Edits to a helical minibinder against a HEPN domain-containing protein

The starting design is a 63-residue minibinder that lays its two helices across a mostly helical face of the target, a HEPN domain-containing protein. All structures here are computed, so read every effect on binding as a prediction rather than a measurement.

Target sequence: MNRARDWMRQAERDLEHAQKSLELGHWEWACFAAHQAAEKALKAVYFALGAEAFGHALTHLLAGLHERLNLTPELRRCALVLDRLYIPTRYPDSWEAGAPLDYYGEEEARDALLCAGEILRFGQSVLAGPGETSSGP

Starting design: EFLEIYDEFFDENKRQIRQEFLEKMARARSRSERRRLRRAYRDDMREFEEQFDRLLEHVLRSQ

The two are predicted to dock like this:
Amino acid sequence: MNRARDWMRQAERDLEHAQKSLELGHWEWACFAAHQAAEKALKAVYFALGAEAFGHALTHLLAGLHERLNLTPELRRCALVLDRLYIPTRYPDSWEAGAPLDYYGEEEARDALLCAGEILRFGQSVLAGPGETSSGP
Amino acid sequence: EFLEIYDEFFDENKRQIRQEFLEKMARARSRSERRRLRRAYRDDMREFEEQFDRLLEHVLRSQ
Repeated sequence: MNRARDWMRQAERDLEHAQKSLELGHWEWACFAAHQAAEKALKAVYFALGAEAFGHALTHLLAGLHERLNLTPELRRCALVLDRLYIPTRYPDSWEAGAPLDYYGEEEARDALLCAGEILRFGQSVLAGPGETSSGP
Repeated sequence: EFLEIYDEFFDENKRQIRQEFLEKMARARSRSERRRLRRAYRDDMREFEEQFDRLLEHVLRSQ
């Protein structure tokens, strides 16, 4: 649990960096940092469940949680969006190799930030658990 | 300034890669598992540093 919260804190730091990059107009950095944030949030979830995470593909990391957690279609869409905007040369799929920086613009960066936010909120909700918030108002 | 933001991002992410490696090494049960983990760590660090350099170079050229 403590390491899961450490992963989550580092995810939040990456999202903060993504937001600052977006404000600077550095669309590519915003997408990269947003993907890093989401990856760490999913790894936080894996750690909280006592499972071991491997790789960097969010779609694969999220798929590994299918039988343990309720995954919404929006969450799945966000993972796909971020993976497609992330550095495609890391994945041996049909993504065009070469210069991934040509795929980034303001609209893509803003969507990446929103998608990362959704994944971080998912991770935060898993780490919170019903028993940890029983104190109420 | 933006260079400090990216230096923080660089350092924090390298620390995380190292921490993930150390955590997995502490649980490793065999020499072959430890060898795989060391290889993965070197690959992850190299890939991160290369991506950071490419993105930083792109930003500096676009300024």

On the binder's first helix, Y6 and F9 sit against target W29 and its neighbors, while E12, N13 and E20 meet the charged target residues R13, D14, K40 and K43. The second helix brings F48, F52 and L55 onto the aromatic patch formed by target W29 and F32. Each round edits the best design so far, called the baseline.

In round 1, once Q16M and E47N are introduced, the interaction with the target is predicted to strengthen. On the first helix, binder M16 gives up the glutamine's hydrogen bond to target Q10 but still rests on target W7, Q10 and K40, where a flexible nonpolar chain plausibly suits the tryptophan ring. On the second helix, N47 loses the salt bridge to target R90 and only grazes target Y91. Binder E12 also gains a hydrogen bond to target Q10. Neither edit can be credited alone, and both enter the baseline.

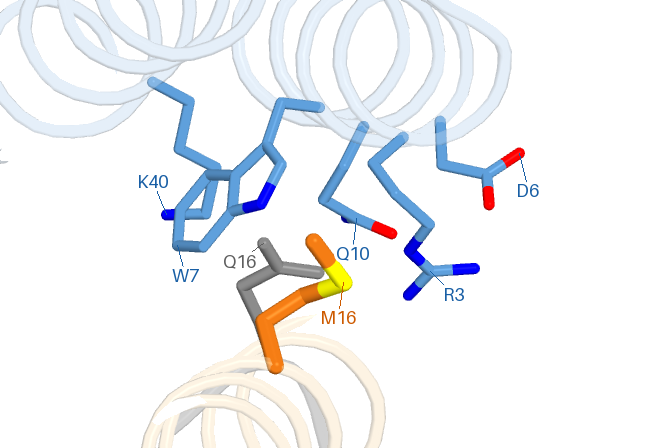
Q16M near target W7, Q10 and K40, with the old side chain gray, the new one orange and target residues blue. The close-ups each come from a single predicted structure, whose polar contacts are dashed; a bond that most other predictions lack is treated as absent in the text.

In round 2, in the presence of F2V and Y6D, predicted binding appears greatly diminished. In the baseline, binder F2 leans on target H26, while binder Y6 lies against target H26 and W29 and hydrogen-bonds to target S21 and H26. The variant cannot be placed reliably, so its contacts are unknown. Removing both rings and putting a charge beside a tryptophan probably undoes this end of the interface.

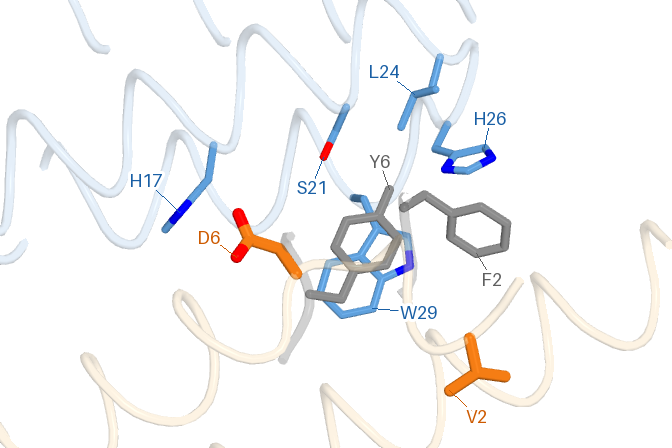
F2V and Y6D, laid onto the earlier design's pose, near target S21, H26 and W29.

Round 3 brings F48L and R54Y to the second helix, and the predicted outcome is a loss of affinity. Binder F48 sits against target F32, which the smaller leucine scarcely reaches. Binder Y54 finds target I87 and L101, where the arginine only brushed L101. The new tyrosine contacts may be too little to make up for the lost meeting of aromatic rings.

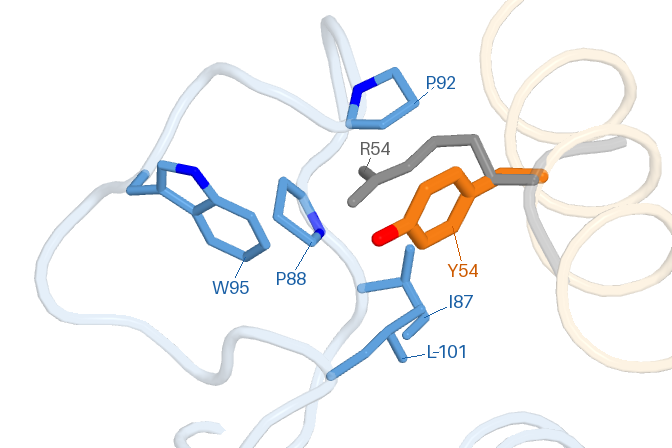
R54Y with target I87, P92, W95 and L101.

In round 4, the likely effect of N13Q and E23D is that modeled binding gets stronger. Both are conservative changes of length on the first helix. Binder Q13 keeps the hydrogen bonds to target D14 and K40, and binder D23 keeps the salt bridge to target R3. Elsewhere, contacts are lost, including the salt bridge from binder E8 to target R13, so the contacts do not explain the gain. Both edits are carried forward.

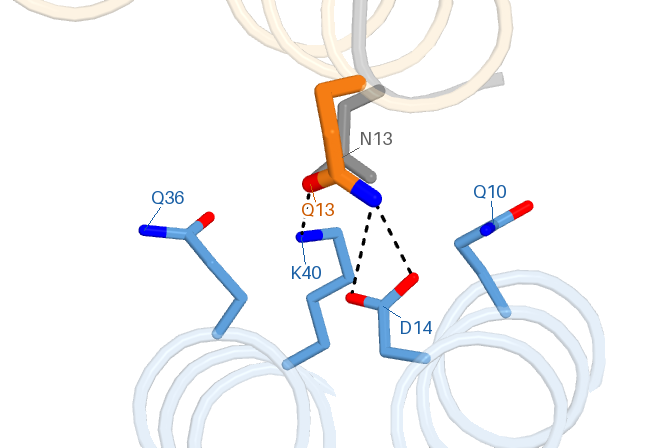
N13Q with target Q10, D14, Q36 and K40.

Carrying I5W and L55F in round 5, the binder is predicted to bind far more weakly than the baseline. Binder W5 adds target H17 to the isoleucine's contact with target K20. Binder F55 stays on target E28, W29 and F32, but loses target L101 and the backbone hydrogen bond to W29. The larger rings may keep the helices from seating closely.

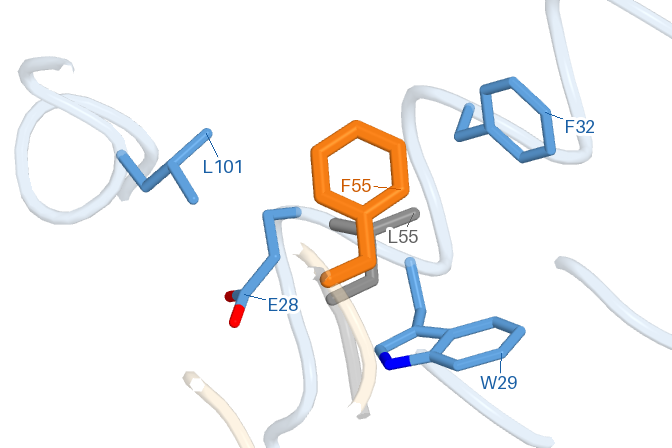
L55F with target E28, W29, F32 and L101.

In round 6, once Q51D and R54M are introduced, the predicted interaction persists about unaltered. Binder D51 keeps the glutamine's contact with target F32 and adds a salt bridge to target R90, while binder M54, like the arginine, hardly reaches target L101. The new charge pair may only repay the cost of shedding water. Neither edit is kept.

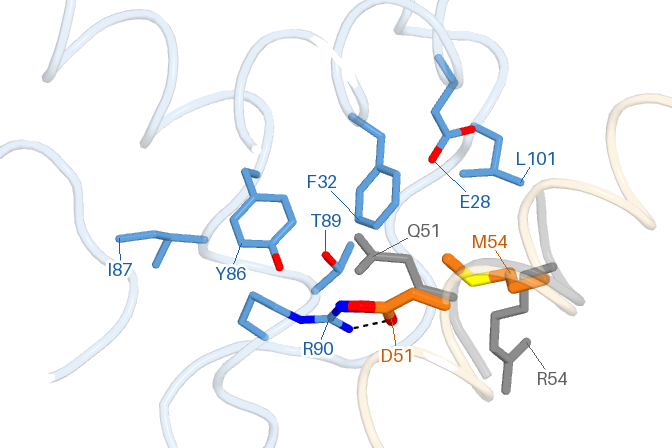
Q51D and R54M with target F32, R90 and L101.

With Y6W and L56I present in round 7, modeled binding appears sharply diminished. Binder W6 still covers target H26 and W29, but the tyrosine's hydrogen bonds to target S21 and H26 are gone. Binder I56 makes fuller contact with target W29 than the leucine did. This suggests that position 6 needs the tyrosine's hydroxyl or size as well as a ring, although the paired edit leaves that uncertain.

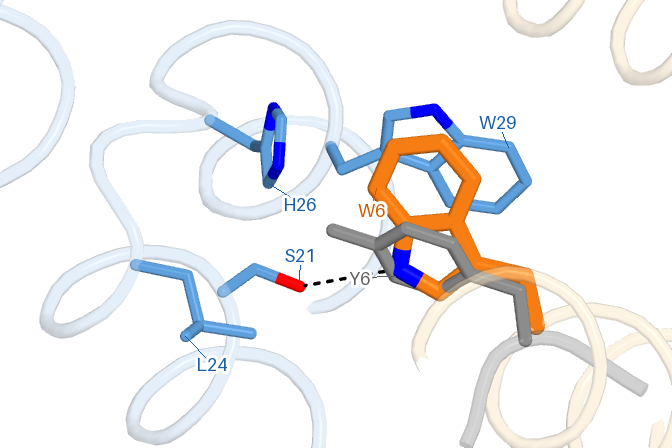
Y6W with target S21, L24, H26 and W29.

Round 8 pairs F2L with K24F, and the predicted outcome is a loss of affinity. Binder L2 still touches target H26. Binder F24 trades the lysine's hydrogen bond to the backbone of target A53 for contact with E52 and F54 in the same target loop, and binder R27 gains a salt bridge to target E52. The lost hydrogen bond, the lost ring at position 2, or both could be responsible.

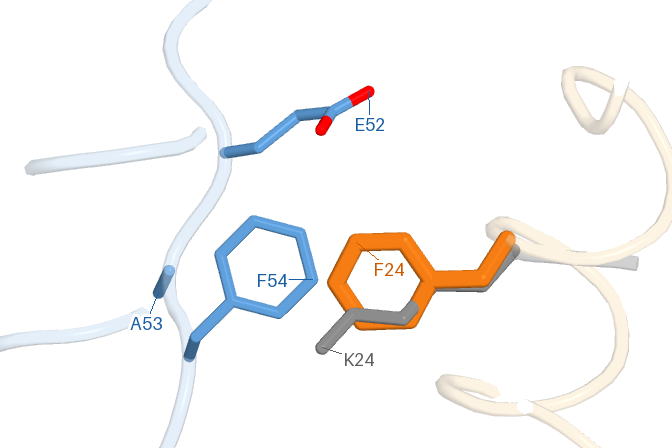
K24F with target E52, A53 and F54.

In round 9, the expected effect of I5Y and K24A is that binding gets much weaker. Binder Y5 lies on target K20 as the isoleucine did. Binder A24 has no lasting contact with the target, so the bond to target A53 disappears again, and again binder R27 pairs with target E52. Together with round 8, this hints that the salt bridge is a poor substitute for the lysine's hold on the loop.

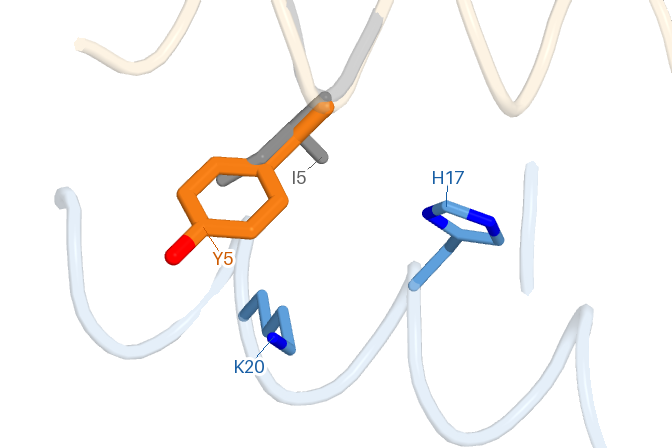
I5Y with target H17 and K20.

Carrying F9T and D23Y in round 10, the binder is severely impaired in predicted binding. Binder F9 nestles among target H17, W29, F32 and A33, whereas threonine offers only a hydrogen bond to H17 and probably leaves a hollow. Binder Y23 touches target R3 and F47 but cannot keep the salt bridge to R3. Binder E12 also loses its bonds to target Q10 and R13.

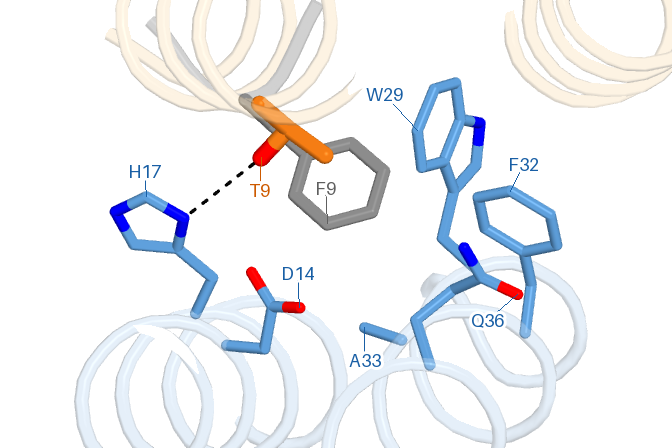
F9T with target H17, W29, F32 and A33.

In round 11, once E1S, E33T, Q51T and H58L are introduced, the modeled interaction strengthens. Binder positions 1 and 33 make no lasting target contact before or after, and binder T51 keeps the contact with target F32. Near the end of the second helix, L58 drops the histidine's hydrogen bond to target E28 but stays against target E28 and L101. Leucine may be the better neighbor for L101, though no single edit is isolated. All four join the baseline.

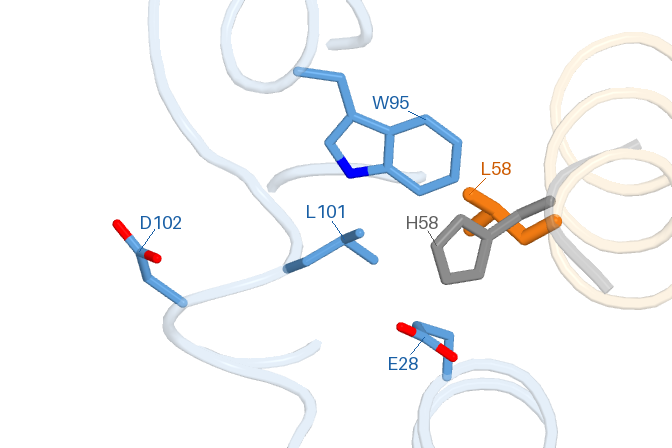
H58L with target E28, W95 and L101.

In round 12, in the presence of L22E and R54Y, predicted binding appears essentially unaffected. Binder position 22 stays clear of the target as either leucine or glutamate. Binder R54 rests on target P92 in this baseline, and tyrosine simply takes over that contact, which fits the flat result. The baseline is retained.

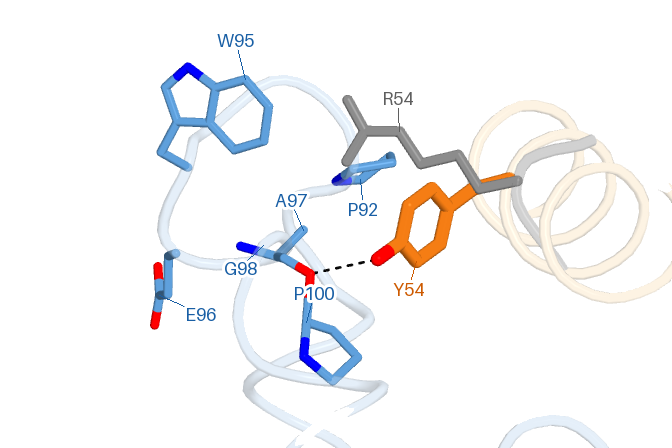
R54Y with target P92, W95 and P100.

Round 13 combines I5Y with L56F, and the predicted outcome is lower affinity. Binder Y5 now spreads beyond target K20 to target H17 and L24 and hydrogen-bonds to target S21. Binder F56, like the leucine, only skims target W29. The contacts do not account for the loss, a reminder that touching more of the target need not improve a design.

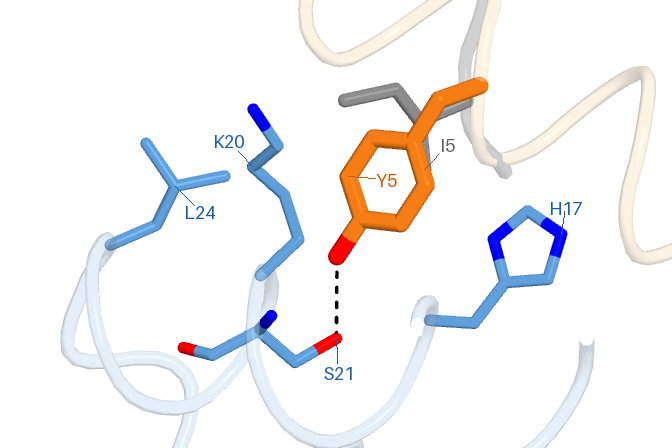
I5Y with target H17, K20, S21 and L24.

In round 14, the likely effect of E12N and R15E is that computed binding gets weaker. Binder E12 forms a salt bridge with target R13, and both it and binder R15 hydrogen-bond to target Q10. The shorter N12 hardly reaches either partner, and E15 loses touch with the target. Those polar links seem to be worth more than relief from the like charges of binder E12 and target D14.

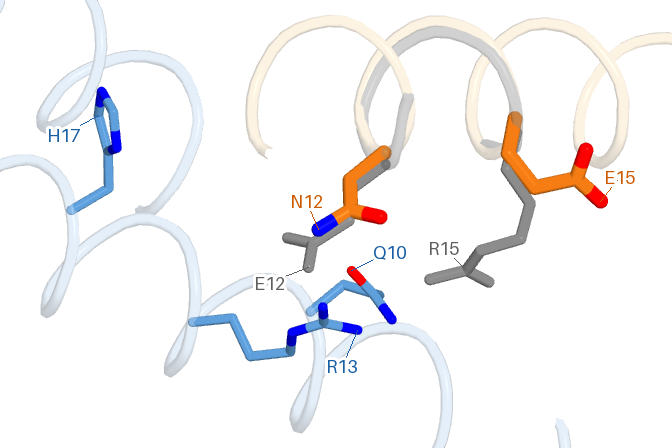
E12N and R15E with target Q10, R13 and H17.

Carrying I5Y and K14F in round 15, the binder is predicted to bind less well than the baseline. Binder Y5 keeps target K20 and adds hydrogen bonding to the side chain and backbone of target H17, while binder position 14 stays off the target. The contacts again leave the loss unexplained. Every variant with a large ring at position 5 has fared worse, suggesting that isoleucine fits better, though each had a second edit.

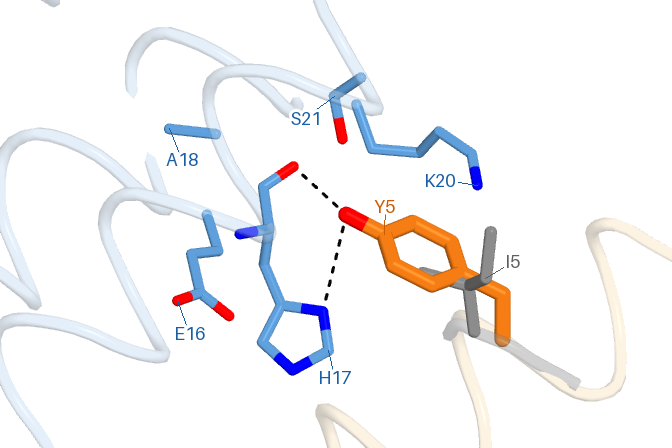
I5Y with target E16, H17, K20 and S21.

In round 16, once Q19I and R54Y are introduced, the interaction is expected to remain much the same. Binder I19 settles on target R3, which the glutamine only brushed, and binder Y54 reaches target W95 as well as P92. Neither edit is kept. Since R54Y has now appeared in two neutral variants, F48L looks the likelier cause of the loss in round 3, although the baseline differed then.

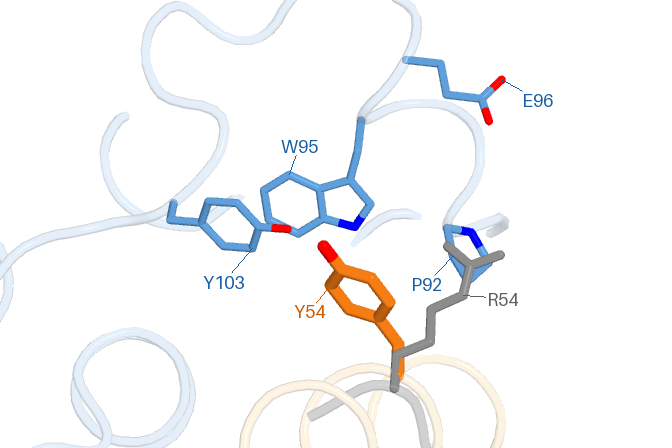
R54Y with target P92, W95, E96 and Y103.

With Q13P and E20I present in round 17, predicted binding appears drastically diminished. In the baseline, binder Q13 hydrogen-bonds to target D14 and K40, and binder E20 lies on target W7 while forming a salt bridge with target K43. No dependable placement emerges for the variant. Neither new side chain can make those polar bonds, and proline, which lacks a backbone amide hydrogen, probably disrupts the first helix.

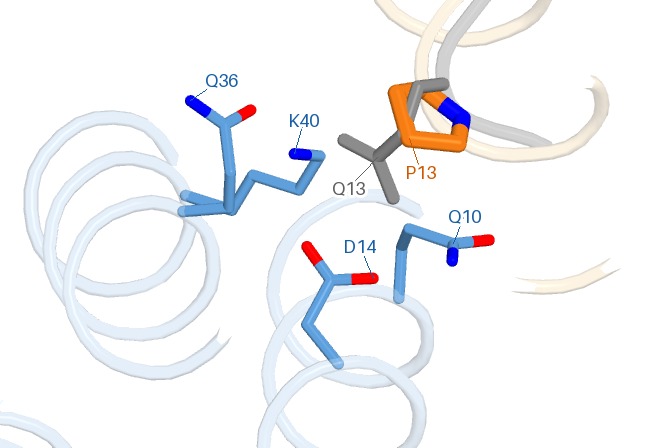
Q13P, laid onto the earlier design's pose, near target Q10, D14, Q36 and K40.

Round 18 introduces E12V and T51F, and the predicted outcome is a loss of affinity. Binder V12 touches target Q10 but gives up the hydrogen bond to it and the salt bridge to target R13. Nearby, binder Q13 and R15 lose their hydrogen bonds to target D14 and Q10, respectively. Binder F51 adds target Y86 to its contact with target F32. As in round 14, the damaged polar network is a plausible cause.

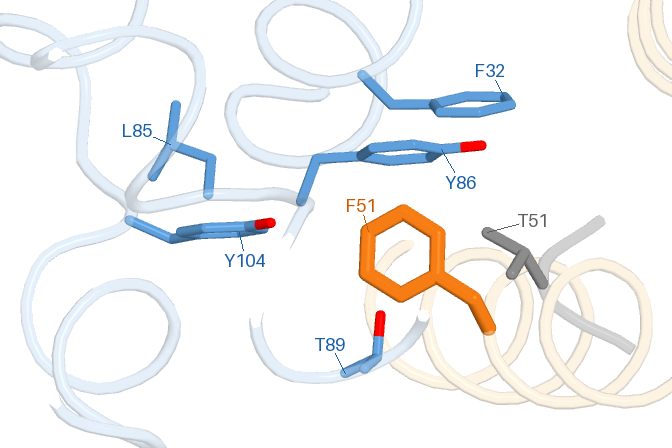
T51F with target F32, Y86 and T89.

The best design overall is the one from round 11, which is predicted to bind far better than the start and has a confidently modeled interface. It carries E1S, N13Q, Q16M, E23D, E33T, E47N, Q51T and H58L.

Final design: SFLEIYDEFFDEQKRMIRQEFLDKMARARSRSTRRRLRRAYRDDMRNFEETFDRLLELVLRSQ

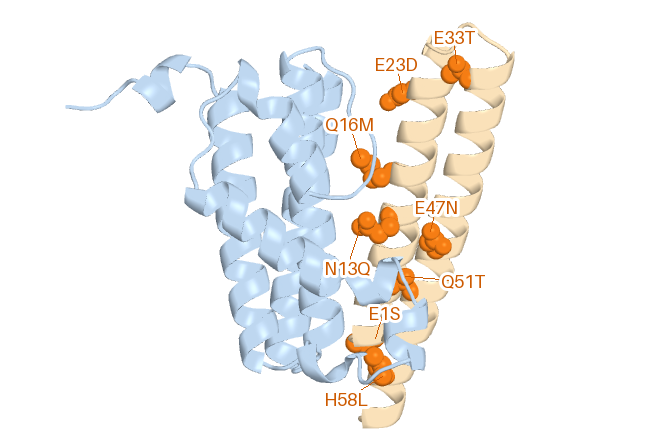
The final complex, with the target pale blue, the binder pale orange and side chains that differ from the start as orange spheres.

The predictions favor a binder that covers target H26, W29 and F32 with closely fitted aromatic and nonpolar side chains. On the binder, that means phenylalanine at 2, 9 and 48, leucine at 55, and a tyrosine at 6 that can hydrogen-bond to target S21 and H26. Binder F52 and V59 also cover this patch but were never varied. Methionine at 16, against target W7, and leucine at 58, against target L101, both arrive with predicted gains.

Along the first helix, the predictions favor polar partners for the target's polar groups: glutamate at 12 for target Q10 and R13, glutamine at 13 for target D14 and K40, acidic residues at 20 and 23 for target K43 and R3, and lysine at 24 for the backbone of target A53. Binder position 54 appears tolerant. Because edits always came in combination, these assignments remain inferences. The predictions argue against shrinking the binder's interface aromatics, putting large rings at 5 or 55, placing proline within the first helix, and trading its polar bonds at 6, 12 or 24 for nonpolar contact.